Editing a minibinder against a Trichoderma concanavalin A-like lectin/glucanase

Target sequence: MDQSHAHQGLSHHNRSQEQPHHLQDSYSSSWSGAVIHSPPEGETFNSVSASFVIPKPSIPAGSPNEKFYTVAAWVGIDGASASNVILQTGVDMTIAGDVVKATVSATSSTSGFAIIENVSTGKLVSKYLTSTSALAQRNAEWIVENYMIGPRTSMHFTPLANWSSIVFTDTKASTHKSWLDASNATIMNMAQNKTVMNMAQNKTVITKVTIDSSSVTDTYIYPGRASDSTSD

Starting binder, 75 residues: MERRDLYPPAELAEAVRERLGAVEPLGVATLLDDDDNLIRHVFFKRDGRFYVVRFRAGDDPDDLTEDDIEELSVQ

Predicted starting complex, target first:
Amino acid sequence: MDQSHAHQGLSHHNRSQEQPHHLQDSYSSSWSGAVIHSPPEGETFNSVSASFVIPKPSIPAGSPNEKFYTVAAWVGIDGASASNVILQTGVDMTIAGDVVKATVSATSSTSGFAIIENVSTGKLVSKYLTSTSALAQRNAEWIVENYMIGPRTSMHFTPLANWSSIVFTDTKASTHKSWLDASNATIMNMAQNKTVMNMAQNKTVITKVTIDSSSVTDTYIYPGRASDSTSD
Amino acid sequence: MERRDLYPPAELAEAVRERLGAVEPLGVATLLDDDDNLIRHVFFKRDGRFYVVRFRAGDDPDDLTEDDIEELSVQ
């Protein structure tokens, strides 16, 4: 199928061979968005980027009184299915209205750059980052995340803000030899266990993610929650 | 004793604002350190100049001082 050899997906996607753009949606309790799980055969990802408009988040209806409601949007290398090492950059959606371009670039398996450009103002910052643990450089992703925090043995979700919708545009994941956009990425939807009175535990889908060409639209679809700080 | 592994980006940005005054948060970056430390880099703007501060897992944002920030060049 076209996706298994997508190293030639650089400029155009062949819509006339309409196969499932995402053969199988995946689910995560903390991530939603698009993931490329492997680069073209024999290659490694060394850059991932996208632009997006920062939406104005809101507190979901019926929410507890919490100090912060958070949600992050970011681009990254690894962390989805390869290596515990992740290189990511993005924003917490507390700044609304601006267009941001986020880029990560791996300069080696233990070094890279994070770049945030506010496209609306033309201002750009970058930082060189290092680690002693090595990236696999195998995943590329564009993600909206509900962060988990706390000790590794007792992590819990932060209260999740409603971001309405975000569109990652101009998605690009590059290797030494080629580049891809998100058109053949795996869709990942956020789903969390919610306890409903008089019912067994239910997996509740929080997001609707769609991919159109090089754009990934990530939409908050949960209509309201009795307990949105529940984690386990 | 339990150690904190990380703070959410919003809490880190708020800590920067509370300790360093009138700042505009810009974003966060992470690359995992081999010593099981997560290092978050919080970018911010203050008085027209751009900065980064680094938080490792276990760092207390309430201990942030001016010595912990690095000024960045802007393109």

The site is a stretch of target sheet and its surrounding loops. The binder's first strand pairs with target Q88 and G90, while its second and third strands lie over target K123 to L129. Its N-terminal loop and first helix meet target F68, Y147 and I149.

Every structure and outcome here is a computer model's prediction, and none has been measured. Each step edits the parent, the best design so far.

Step 1. F50E replaces a third-strand phenylalanine that packs on target K123 and V125. Predicted affinity falls, and the model cannot place the variant with confidence. A nearby lysine might seem to invite an acid, but the ring's cover over the valine and the lysine's aliphatic stem probably matters more.

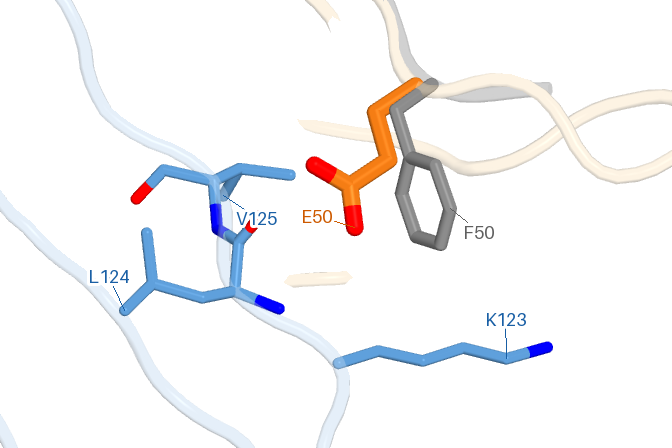
F50E, laid onto the parent's pose near target K123, L124 and V125, with the old side chain gray, the new one orange and target residues blue. Each close-up shows one of several predicted models, with close polar atoms joined by dashes; the text counts only contacts that most of the models share.

Step 2. P25V changes a first-strand proline that grazes target I95, and F50H changes the ring on target K123 and V125. The pair is a much poorer predicted binder, with no reliable pose. Histidine may be too polar for this patch, though P25V could share the blame.

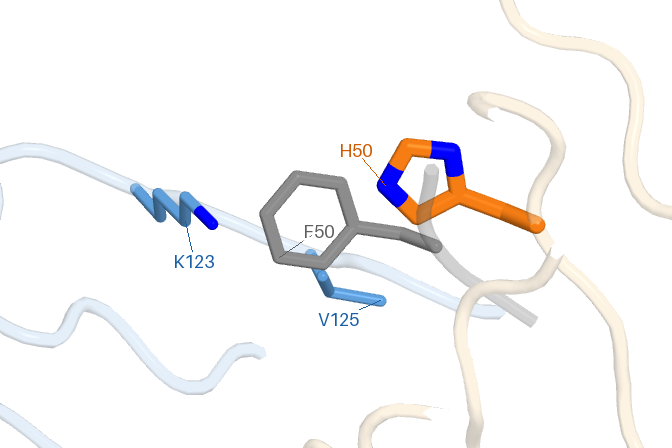
F50H with target K123 and V125.

Step 3. L72E puts an acid in place of a loop leucine resting on target V125. This is expected to reduce affinity sharply. No convincing complex emerges, probably because a carboxylate is costly to desolvate against a valine.

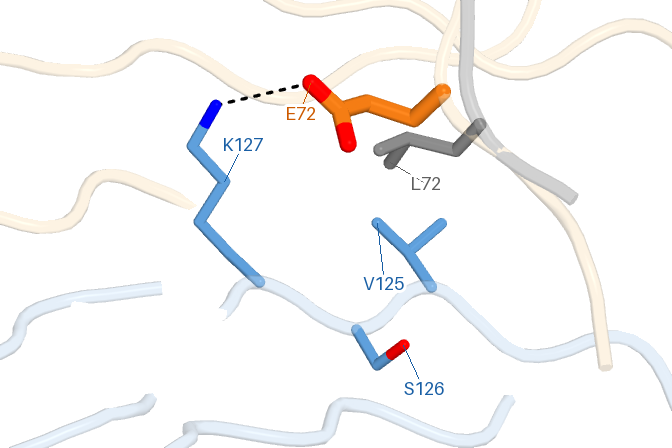
L72E with target V125, S126 and K127.

Step 4. L6V shortens a loop residue that brushes target I149 and G150, and E11D shortens a helix residue packed on target F68. By the model, the variant is less likely to bind, and its placement is uncertain. Lost reach at either position could be responsible, as could aspartate's weaker helix preference.

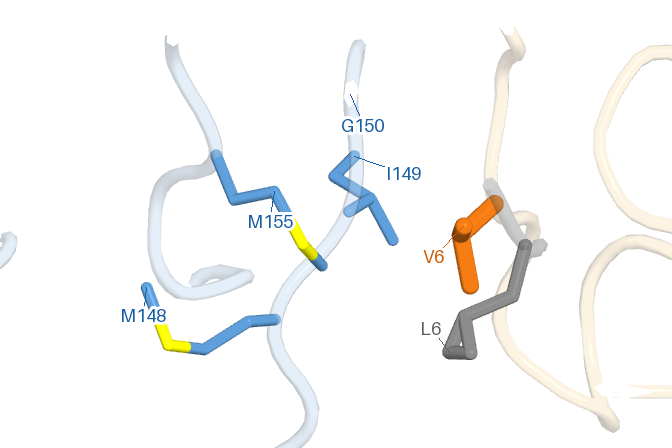
L6V with target M148, I149, G150 and M155.

Step 5. D35L swaps out a loop aspartate that only skims target T132. Predicted affinity is about the same, so the parent stays. The leucine makes glancing contact with target S133 and R152, apparently finding little to bury itself against.

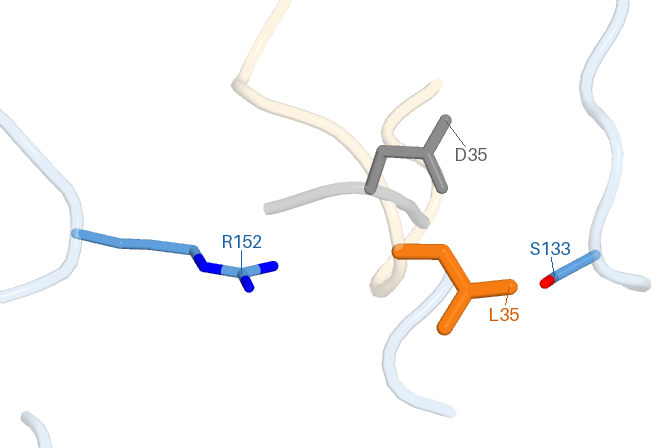
D35L near target S133 and R152, with the parent laid onto the new pose.

Step 6. G27D and L31P both alter the first strand, where G27 lightly touches target G90 and V91, and L31 packs on target L87, L129, T130, S131 and L135. Together they are predicted to diminish binding greatly, leaving no trustworthy pose. Proline could distort the pairing strand and aspartate could crowd it; their effects cannot be separated.

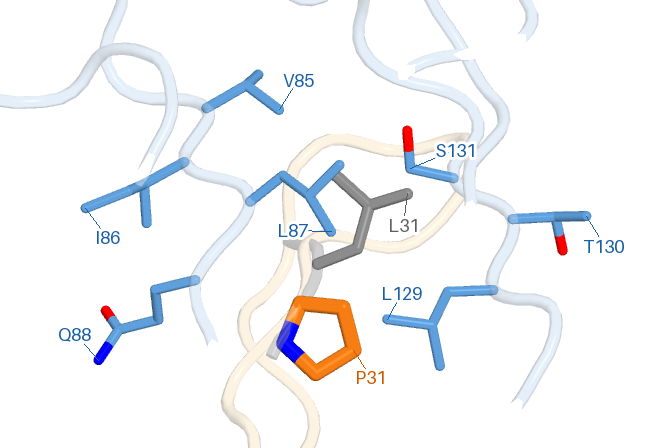
L31P, laid onto the parent's pose beside target V85 to Q88 and L129 to S131.

Step 7. P8T replaces the proline just before the helix, which packs on target I149 and T158. Predicted affinity rises, and this becomes the parent. Threonine keeps those contacts and adds target Y147, while binder D5 gains a main-chain hydrogen bond with target G150. Releasing the proline's constraint may let the loop settle closer.

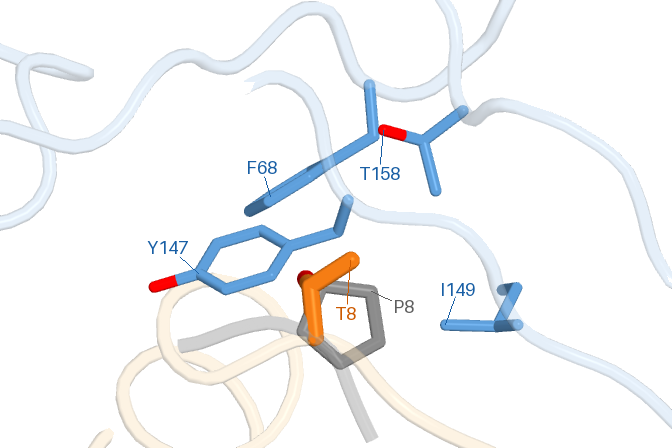
P8T with target F68, Y147, I149 and T158.

Step 8. V28T edits a first-strand valine whose backbone hydrogen-bonds to target T89 and G90. The model expects essentially no change in affinity, and the edit is not kept. The same bonds persist, plausibly because threonine shares valine's size and strand-favoring beta branch.

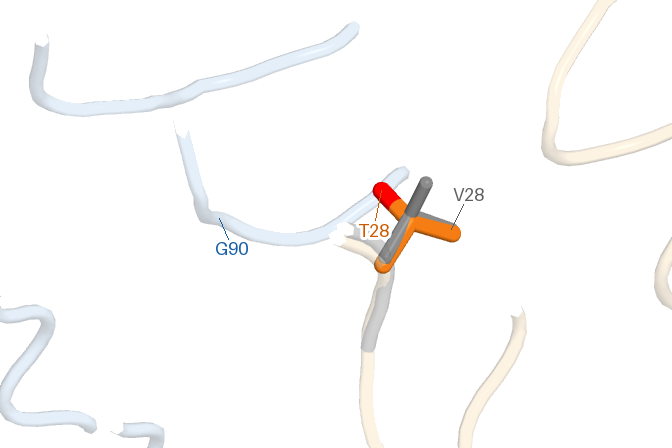
V28T beside target G90.

Step 9. D33E lengthens a first-strand acid that hydrogen-bonds to the backbone of target T132. The variant is a comparable predicted binder, so the parent stands. Glutamate keeps that bond, also reaches the T132 side chain and packs on target S131, while binder D35 forms a salt bridge with target R152. Water may compete away the benefit of these polar additions.

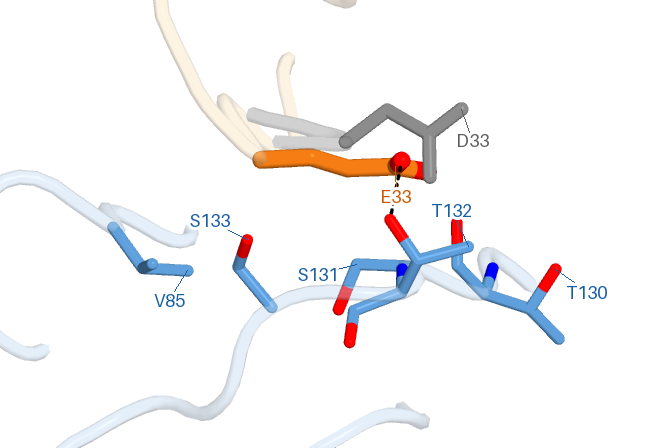
D33E with target V85 and T130 to S133.

Step 10. E14I substitutes a hydrophobe for a helix glutamate lying on target F68. Predicted affinity drops. Isoleucine still touches F68 and binder E11 picks up target I149, but the bond between binder D5 and target G150 disappears. A beta-branched residue may shift the helix and the loop before it.

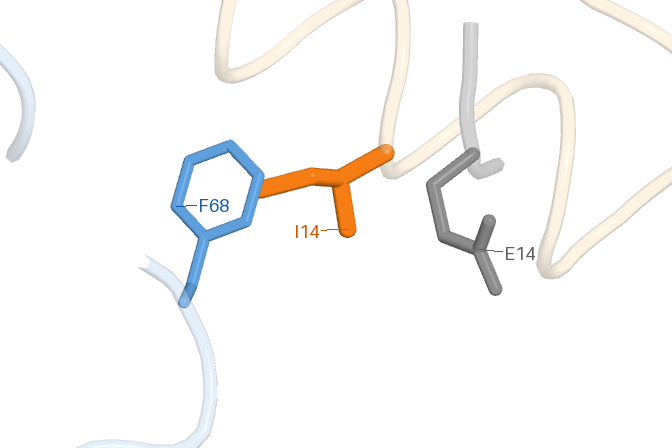
E14I with target F68.

Step 11. H41Y changes a second-strand histidine on target K127 and L129, alongside A57S in a loop with no lasting target contact. The pair is expected to enhance affinity, and both edits carry forward. Tyrosine keeps the histidine's partners; binder P9 gains target D92 and binder F43 gains target S126, while binder L31 loses target L87. The larger ring may cover the lysine stem and leucine better, but neither edit is tested alone.

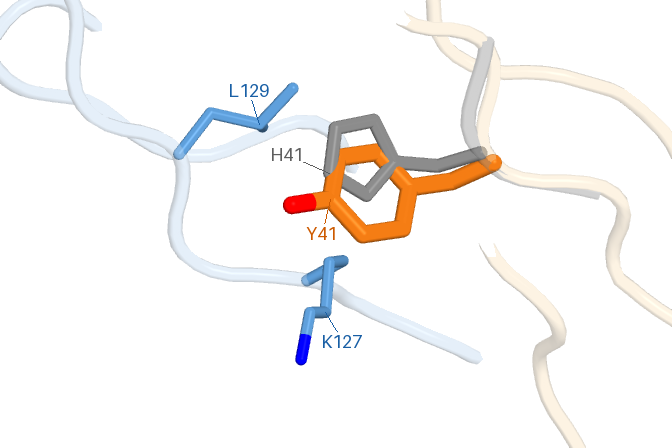
H41Y with target K127 and L129.

Step 12. L31Y enlarges the leucine that now packs on target S131, and Y41M removes the ring from target K127 and L129. The model finds this variant far less likely to bind. It adopts a different pose, with Y31 on target Q201 and M41 on target M199 and Q201. Either edit, or both, may spoil the original fit.

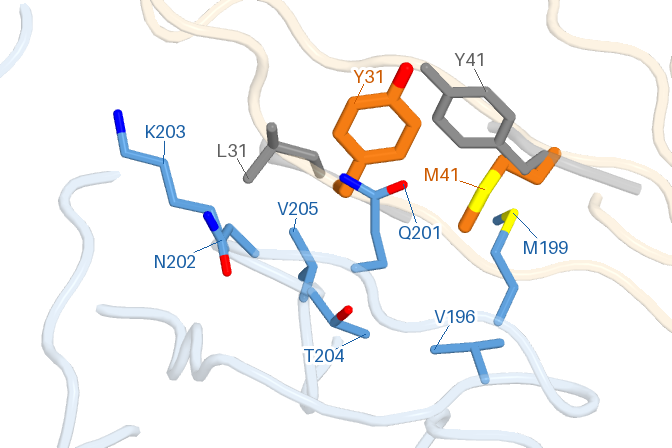
L31Y and Y41M near target M199, Q201 and their neighbors, with the parent laid onto the new pose.

Step 13. D35Q returns to the loop aspartate, now just brushing target S133. The result is a better predicted binder and the new parent. The Q35 backbone hydrogen-bonds to target R152, binder D34 bonds to target S133, and binder L31 regains target L87. Binder D33 loses its bonds to target T132, and binder A10 leaves target T70. Since leucine brought no gain, removing the charge seems insufficient; glutamine may favor a better loop conformation.

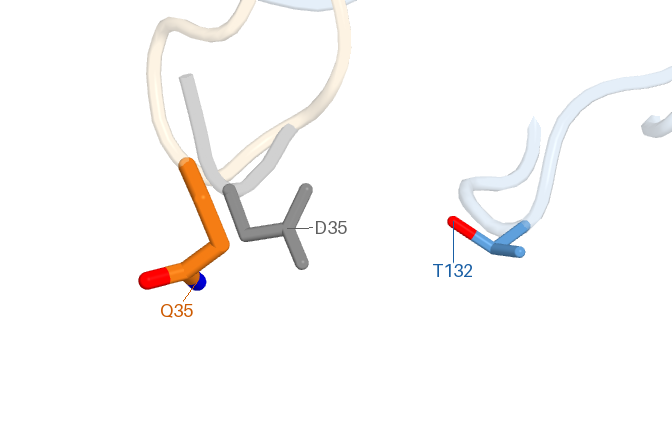
D35Q with target T132.

Step 14. L6P replaces a leucine packed on target G150, and D36G removes an aspartate that packs on and salt-bridges to target R152. Predicted affinity falls. Proline only grazes target M148 to G150, glycine holds R152 through its backbone, and binder A10 loses packing on target D92. Binder D5 takes up a salt bridge with R152, seemingly too little to offset the combined losses.

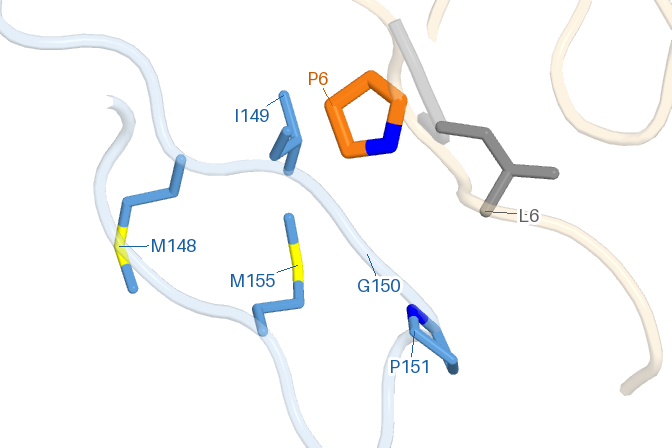
L6P with target M148 to P151 and M155.

Step 15. D34H changes a loop aspartate that packs on target S133 and hydrogen-bonds to it through both backbone and side chain. It is predicted to diminish binding severely. Histidine keeps all these interactions, and others appear with target T70, T130 and T132, so the contacts do not explain the loss.

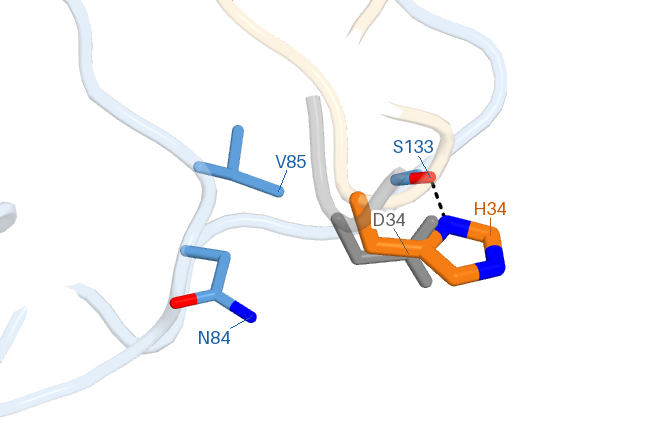
D34H with target N84, V85 and S133.

Step 16. T8V removes the hydroxyl from a residue on target Y147 and T158, while F50V trims the ring on target K123 and V125. Predicted affinity falls steeply. V8 trades T158 for target T70, and V50 reaches only V125. Binder A10, L31 and L72 also lose packing on target D92, L129 and V125, respectively. Thinner cover around V125 is a plausible cause, but T8V may contribute.

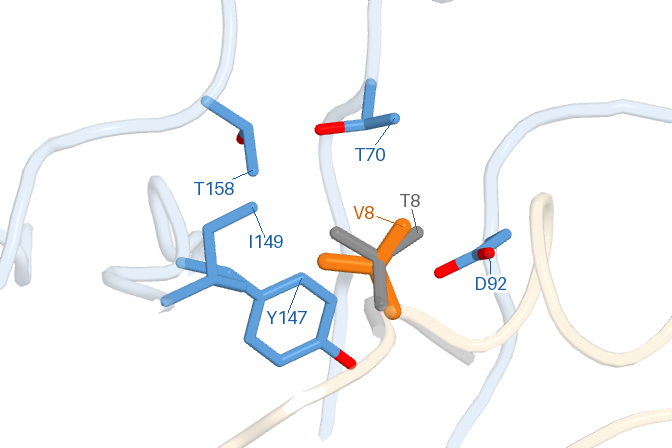
T8V with target T70, D92, Y147, I149 and T158.

Step 17. V28L enlarges the valine whose backbone binds target T89 and G90. The variant is a far poorer predicted binder. Those bonds survive and binder L31 gains target T130, but binder T8 loses target Y147 and binder A10 loses packing on target D92. Given that threonine was tolerated, leucine's longer shape may push the helix end away.

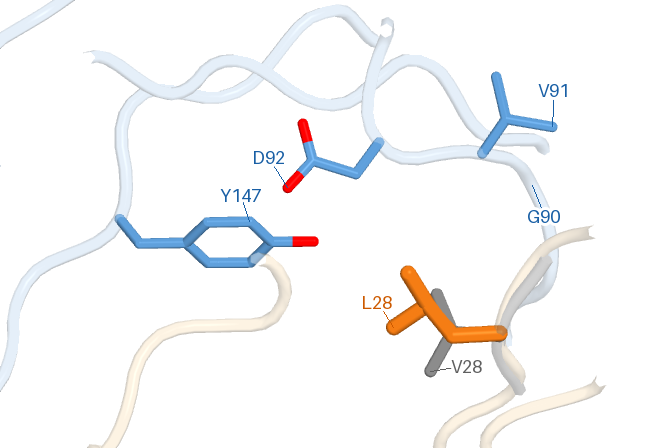
V28L with target G90, V91, D92 and Y147.

The best design comes from step 13 and carries P8T, D35Q, H41Y and A57S. It is a much better predicted binder than the start, with a confidently modelled interface.

Final sequence: MERRDLYTPAELAEAVRERLGAVEPLGVATLLDDQDNLIRYVFFKRDGRFYVVRFRSGDDPDDLTEDDIEELSVQ

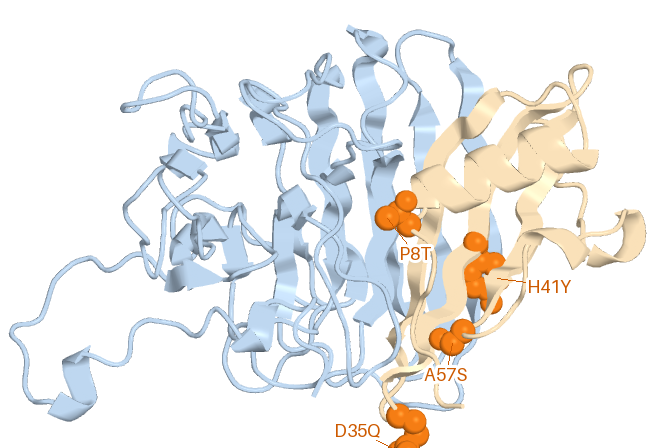
The final complex, with the target pale blue, the binder pale orange and side chains that differ from the start as orange spheres.

The predictions favor a binder that pairs its backbone with the target's sheet, using binder V28, T30 and L32 against target G90, Q88 and I86. Binder position 28 suits a small beta-branched residue, valine or threonine, rather than leucine. L31 is best retained, although its replacements came only in paired edits.

Over target K123 to L129, the model prefers aromatic and aliphatic cover from binder Y41, F43, F50 and L72, with binder E70 pairing with target K127. Despite the lysines, acids at binder positions 50 and 72 are to be avoided.

Around the loops, the predictions favor binder T8 against target Y147, E14 on target F68, D34 at target S133, and Q35 with D36 beside target R152. Isoleucine at 14 and histidine at 34 reduce predicted affinity while keeping their contacts, so contacts alone are an unreliable guide to what this target wants.